The binder covers a mostly helical surface of a DUF86 domain-containing protein from Planctomycetota, where acidic and basic side chains lie among hydrophobic ones. All structures and binding effects here are computed, so experiments might show something different.

Target sequence: MPREGSPDRDRIRVQHMLDAARDVMGFVSERTRADLDSDAMLVRAVSHAILEIGEAAARTTDAGRARASHLPWGQIVGMRNVLVHVYWAVDRDRLWRTATEDVPVLVSLLEDATRDWPLEESGPSE

The starting design is a nanobody (VHH): QVQLQESGGGLVQAGGSLRLSCAASGSIISTGSMTWYRQAPGKQREWVATMYRSGSTEYASSVEGRFTLSRDNAKNTVYLQMNSLKPEDTAVYYCNLQRLFQEYWGQGTQVTVSS

In silico complex, binder last:
């Protein structure tokens, strides 16, 4: 069986997903779709944060995904694929809709998942 | 599986009107954002207008004031009312739904505006 990371780090990966998703919301706050055509730094910042969300999700093990089973894991991992051709105008429409429509829903889902899964697992065994 | 079907295209004289419809299978139109794109032969696909989940709308500058989006959630359909049509609006019009990082496309409907 492949060893793809440690389950005890899965909660940290989920926290990284939440932090990056909140960054996306901050980057597009008070912005418009047209800003993606004139602000290359905004495009790169939003794209990088989306990549971070997808990469953290891809590294979350099956045990972590089962612990936060209401998240749409396959879709979150696949969101990295929206970044192909992100510098073309059509793909910027997809980037904008991802950042302004889908990411806020994901933030709500991640906040619920982390509320039910505290960081301090204490581990006193048993 | 979600399927989108456009209708309402056709031939119209400049200055005329058409209403395009995009109907989705299932009750999903209000759960994502709906976008109309258009593509004329030999040209890149062009964004036309988007209706967000909230119902708010945004339009390309080339169509603002002439095109209007509306939504009928009971019929699971989004409409694009196209007024004051110009020959430059001639294209295949596609609807697109984006929901939870997934995209769904219709097959397109032809709009032809003659002078």
């Amino acid at each position: 069986m492949p060893r793809e990371g440690s389950p005890d780090r899965d909660r940290i990966r989920v926290q990284h997903m939440l932090d990056a998703a909140r960054d996306v919301m901050g980057f597009v706050s008070e912005r418009t779709r047209a800003d993606l055509d004139s602000d290359a730094m905004l495009v790169r910042a939003v794209s990088h944060a989306i990549l971070e969300i997808g990469e953290a999700a891809a590294r979350t093990t099956d045990a972590g995904r089962a612990r936060a089973s209401h998240l749409p894991w396959g879709q979150i991992v696949g969101m990295r694929n929206v970044l192909v051709h992100v510098y073309w105008a059509v793909d910027r429409d997809r980037l904008w809709r991802t950042a302004t429509e889908d990411v806020p829903v994901l933030v709500s889902l991640l906040e619920d998942a982390t509320r039910d899964w505290p960081l301090e697992e204490s581990g006193p065994s048993e | 599986q979600v399927q989108l079907q456009e209708s309402g295209g056709g031939l119209v004289q400049a200055g005329g009107s058409l209403r395009l419809s995009c109907a989705a299978s299932g009750s999903i139109i209000s759960t994502g954002s709906m976008t109309w794109y258009r593509q004329a032969p030999g040209k890149q696909r062009e964004w036309v207008a988007t209706m967000y989940r909230s119902g708010s709308t945004e339009y390309a500058s080339s169509v603002e004031g002439r095109f209007t989006l509306s939504r009928d959630n009971a019929k699971n359909t989004v409409y694009l009312q196209m007024n004051s049509l110009k020959p430059e609006d001639t294209a295949v019009y596609y609807c697109n739904l984006q929901r939870l990082f997934q995209e769904y496309w219709g097959q397109g409907t032809q709009v032809t505006v003659s002078s």

Residues are numbered sequentially along each chain, without an antibody numbering scheme. Each step modifies the best design so far.

## Step 1: S33W

The CDR1 substitution S33W is predicted to weaken binding. A bulky indole replaces a small hydroxyl side chain, but neither version is placed reliably on the target, so contacts cannot explain the result.

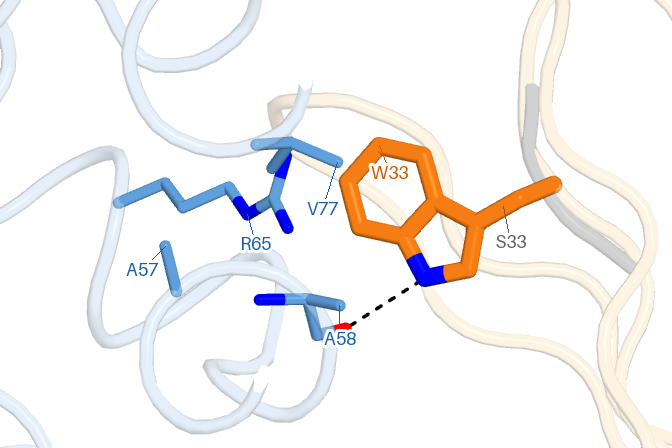
S33W near target Ala57, Ala58, Arg65 and Val77, with the old binder overlaid on the new pose, the old side chain gray, the new one orange and target residues blue. Each close-up shows one of several predicted models, with close polar atoms joined by dashes; some don't hold up in repeat predictions, and the text doesn't count them.

## Step 2: I28F and Q98G

With I28F in CDR1 and Q98G in CDR3, predicted affinity falls. One adds an aromatic ring, while the other removes an amide and frees the backbone. The binding mode remains uncertain, and their effects cannot be separated.

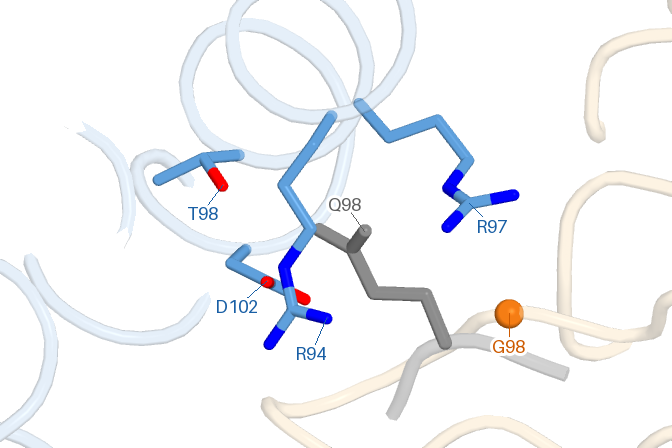
Q98G with target Arg94, Arg97, Thr98 and Asp102.

## Step 3: Y52Q

Y52Q in CDR2 is predicted to destabilize the complex. The aromatic ring may offer something that a flexible amide cannot, although there is no dependable pose to show what.

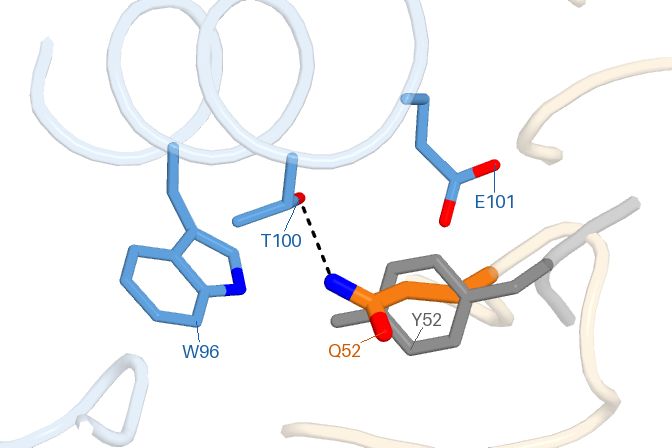
Y52Q with target Trp96, Thr100 and Glu101.

## Step 4: Q98W, L100H and E103W

When CDR3 receives Q98W, L100H and E103W, the modelled interaction gets weaker. The loop gains considerable bulk and loses a negative charge, but its placement is too uncertain to tell which matters.

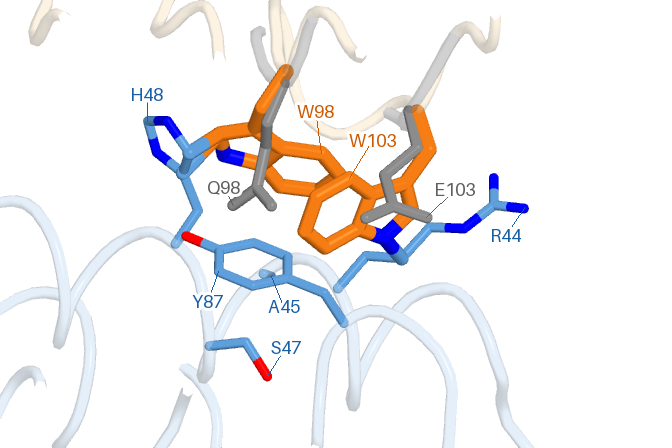
Q98W and E103W near target Arg44, His48 and Tyr87, with the old binder overlaid on the new pose.

## Step 5: Q102S

Predicted affinity falls with Q102S in CDR3. The side chain stays polar and becomes shorter, and neither design offers trustworthy contacts to account for the loss.

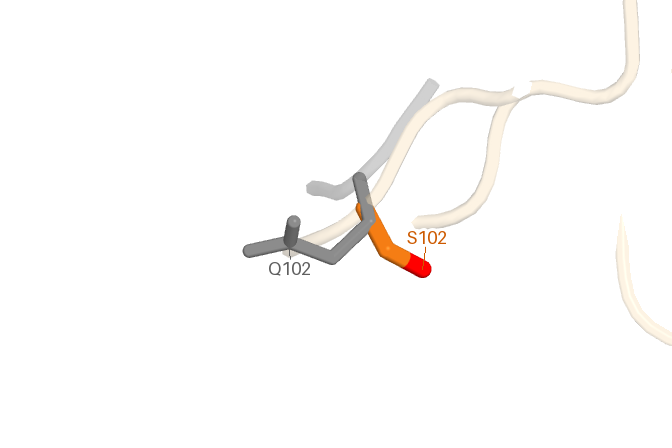
Q102S, with the old binder overlaid on the new pose and no target residue close enough to draw.

## Step 6: R53G, E58V and Q98D

R53G and E58V in CDR2, together with Q98D in CDR3, are predicted to weaken binding. CDR2 loses a charge of each sign and CDR3 gains an acid. The pose is still unresolved, and the starting sequence remains the best design so far.

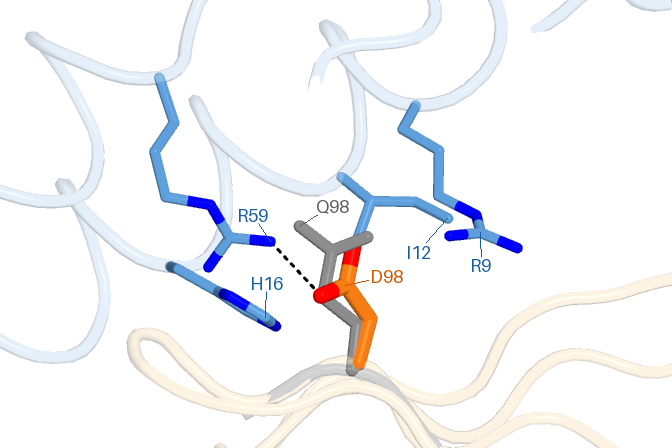
Q98D near target Arg9, Ile12, His16 and Arg59, with the old binder overlaid on the new pose.

## Step 7: R99H

R99H in CDR3 is predicted to stabilize the complex and is carried forward. The nanobody now adopts a well-defined pose, yet its His99 only grazes target Asp102. So slight a contact does not explain the gain. Replacing a long, charged side chain with a compact, largely neutral ring may instead help the loop settle against the target.

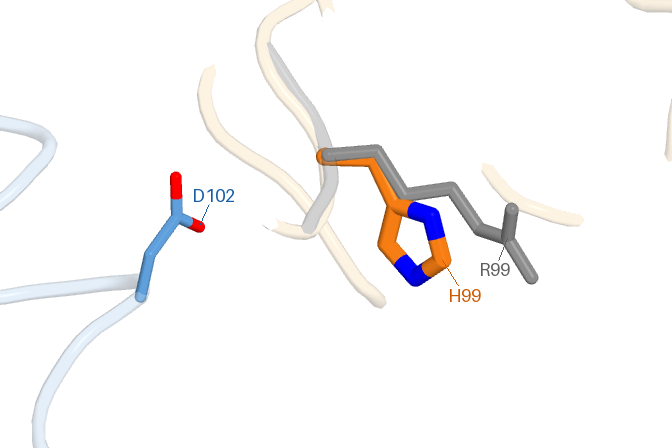
R99H beside target Asp102.

## Step 8: S33D, L100T and F101L

With S33D in CDR1 and L100T and F101L in CDR3, predicted affinity falls sharply. Beforehand, binder Ser33 hydrogen-bonds to target Arg97, and binder Leu100 rests against target Val105. Binder Phe101 lies against target Gln75, Met79, Thr98, Asp102 and Leu106, while the loop backbone hydrogen-bonds to target Arg94 and Asp102.

Afterwards, no reliable pose remains. The smaller CDR3 side chains may cover this partly hydrophobic patch poorly, or the new aspartate may fit badly despite the nearby positive charge. None can be blamed alone, and all are discarded.

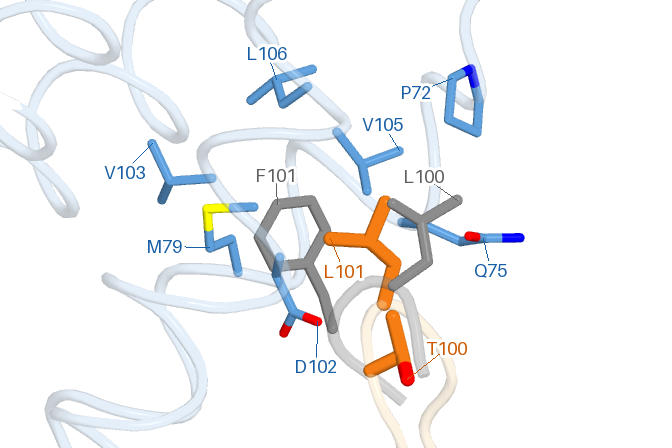
F101L and L100T with target Gln75, Met79, Asp102, Val105 and Leu106.

## Step 9: H99K

H99K in CDR3 is predicted to destabilize the complex, so histidine stays. Lysine makes the same marginal contact with target Asp102 and forms no salt bridge. The contacts do not distinguish them, but both lysine and arginine fare worse than histidine, suggesting that a long cationic side chain suits this position poorly.

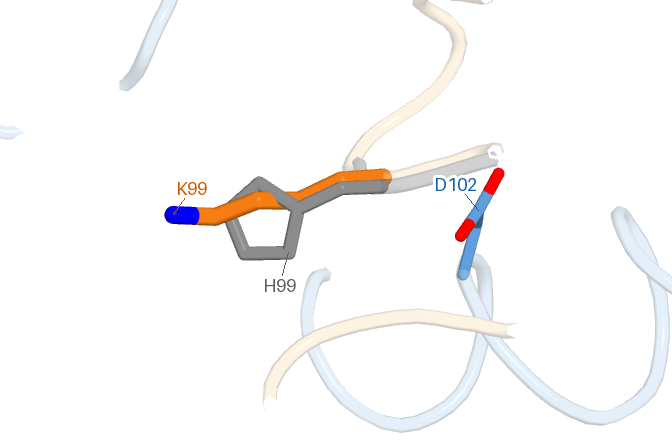
H99K beside target Asp102.

## Step 10: I28T and E58D

The modelled interaction gets stronger with I28T in CDR1 and E58D in CDR2, and both are kept. Binder residue 28 has no lasting target contact in either form. Binder Asp58 sits against target Arg33, as the glutamate does before it. The shorter acid may fit better there, or the more polar threonine may benefit CDR1 indirectly, but the unchanged contacts leave this open.

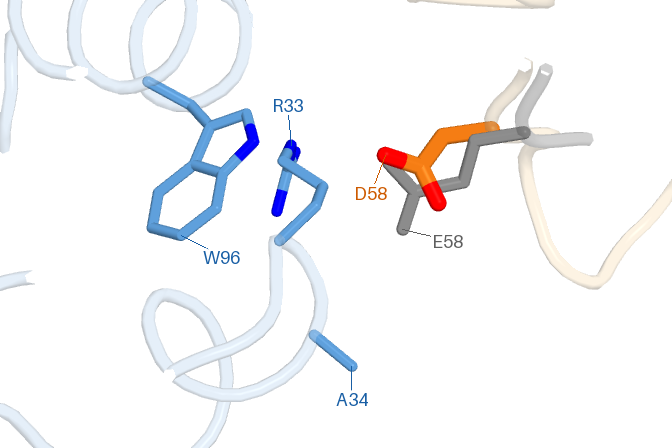
E58D with target Arg33, Ala34 and Trp96.

## Step 11: S33T, R53I and F101I

S33T, R53I and F101I, one in each CDR, are predicted to weaken binding greatly. In the best design so far, Ser33 touches target Arg97, and binder Arg53 holds target Glu101 through a salt bridge and hydrogen bonds. Binder Phe101 fits against a patch that includes target Met79, Val103 and Leu106.

The variant loses its defined pose and is dropped. Isoleucine cannot form the salt bridge or reproduce a flat aromatic face, and threonine adds a branch near the target arginine. Any of these changes could contribute.

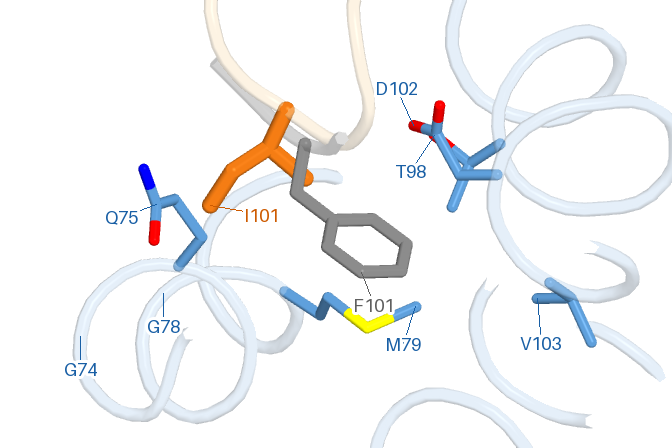
F101I with target Gln75, Met79, Thr98, Asp102 and Val103.

## Step 12: I29V

I29V in CDR1 leaves predicted affinity essentially unchanged and is not adopted. Neither side chain makes a persistent target contact, which probably explains why losing a methyl group matters so little.

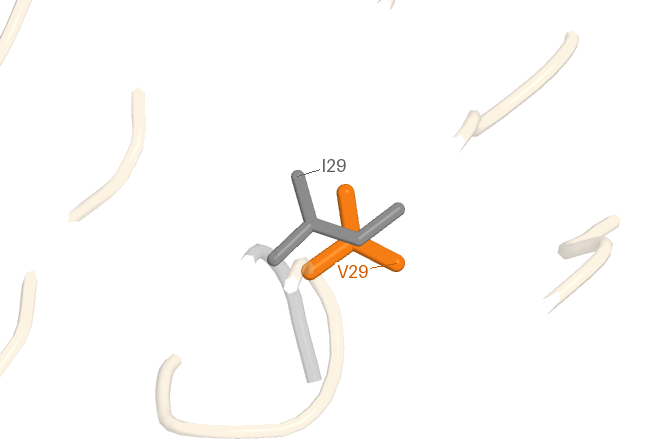
I29V, with no target residue close enough to draw.

## Step 13: Y52L, N96T and Q98L

Combining Y52L in CDR2 with N96T and Q98L in CDR3 is predicted to destabilize the complex severely. Before the change, binder Tyr52 lies against target Trp96 and Glu101 and hydrogen-bonds to the tryptophan. Binder Asn96 hydrogen-bonds to target Arg97, while binder Gln98 leans on that arginine and hydrogen-bonds to target Thr98 and Asp102.

The variant cannot be placed reliably and is set aside. Leucine side chains form no hydrogen bonds, so disruption of this polar network is a plausible cause, though each substitution's share is unknown.

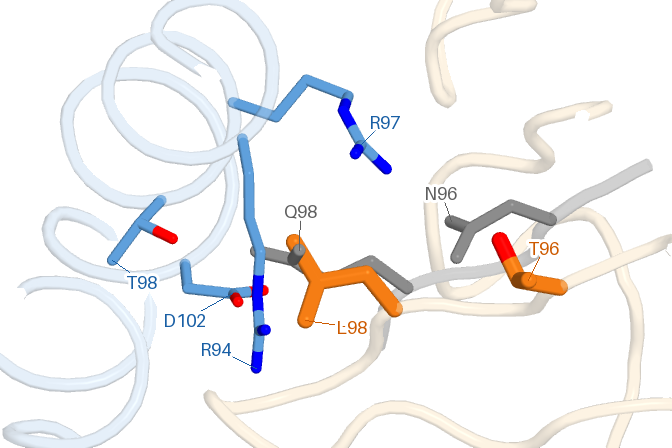
Q98L and N96T with target Arg94, Arg97, Thr98 and Asp102.

## Step 14: T31S, G32A and Q102V

With T31S and G32A in CDR1 and Q102V in CDR3, predicted affinity rises, and all three are carried forward. Binder residues 31 and 32 make no consistent target contact before or after, and Val102 takes over the glutamine's packing against target Gln75.

The contacts shift elsewhere. Target Arg97 gains packing from binder Tyr52 and a hydrogen bond from binder Gln98, while losing contact with binder Thr50. The backbone of binder Phe101 also gains a hydrogen bond to target Arg94. Alanine and valine restrict the backbone more than the residues they replace, so the gain may reflect a subtle reseating of the loops.

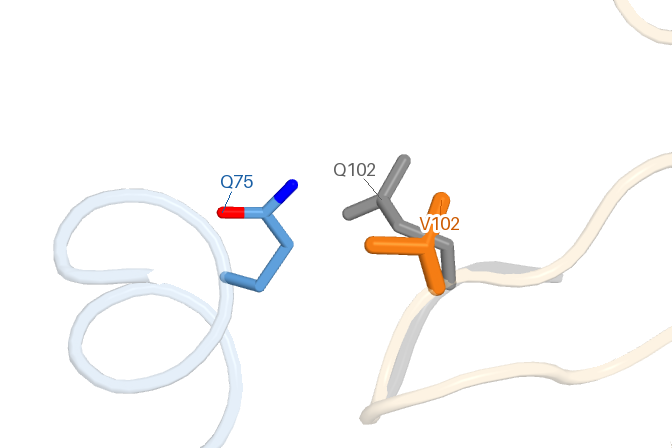
Q102V beside target Gln75.

## Step 15: F101Q

F101Q in CDR3 makes the modelled interaction much weaker, so phenylalanine is retained. The glutamine still touches target Gln75 and Met79, keeps the backbone hydrogen bond to Asp102 and adds a hydrogen bond to Thr98. However, it loses packing against target Thr98, Asp102, Val103 and Leu106, along with the backbone bond to Arg94. Binder Thr50 also replaces Tyr52 against target Arg97.

This substitution isolates the position, and it suggests that a new hydrogen bond cannot repay the loss of a large ring against hydrophobic side chains. That reading also fits the losses in the variants carrying leucine or isoleucine here.

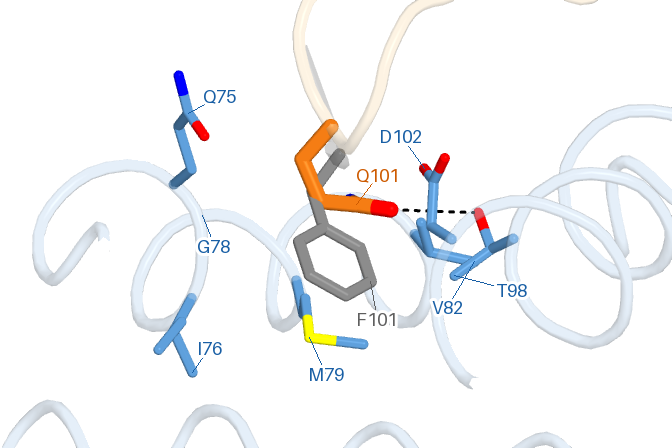
F101Q with target Gln75, Met79, Thr98 and Asp102.

## The resulting design

The best design overall comes from step 14 and carries I28T, T31S, G32A, E58D, R99H and Q102V. Its predicted binding is far stronger than that of the start, and its interface is modelled with confidence.

Final sequence: QVQLQESGGGLVQAGGSLRLSCAASGSTISSASMTWYRQAPGKQREWVATMYRSGSTDYASSVEGRFTLSRDNAKNTVYLQMNSLKPEDTAVYYCNLQHLFVEYWGQGTQVTVSS

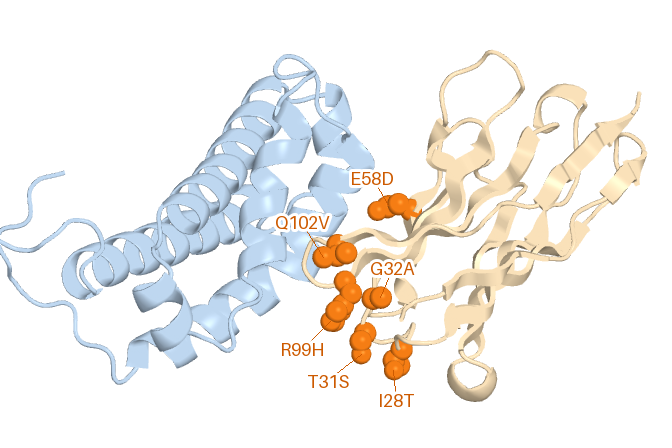
The whole final complex, with the target pale blue, the binder pale orange and side chains that differ from the start as orange spheres.

## What the target favors

The predictions most clearly favor a large aromatic side chain at binder position 101, where phenylalanine covers target Met79, Val103 and Leu106. Flanking it, binder Leu100 meets target Val105 and binder Val102 meets target Gln75.

Around this patch, they favor complementary charges and hydrogen bonds. Binder Arg53 pairs with target Glu101, binder Glu103 with target Arg94 and Arg97, and binder Asp58 lies against target Arg33. The amide of binder Gln98 links target Arg97, Thr98 and Asp102. The binder's small polar Ser33 and Thr35 and aromatic Tyr37 and Tyr52 also surround target Arg97, while framework Tyr37 and Trp47 cover target Asp93. Several of these roles rest on modelled contacts or grouped substitutions alone.

The predictions argue against arginine or lysine in place of binder His99 and against glutamine at position 101. They also disfavor combinations that shrink the Phe101 side chain or strip the polar groups from binder Tyr52, Arg53 and Gln98.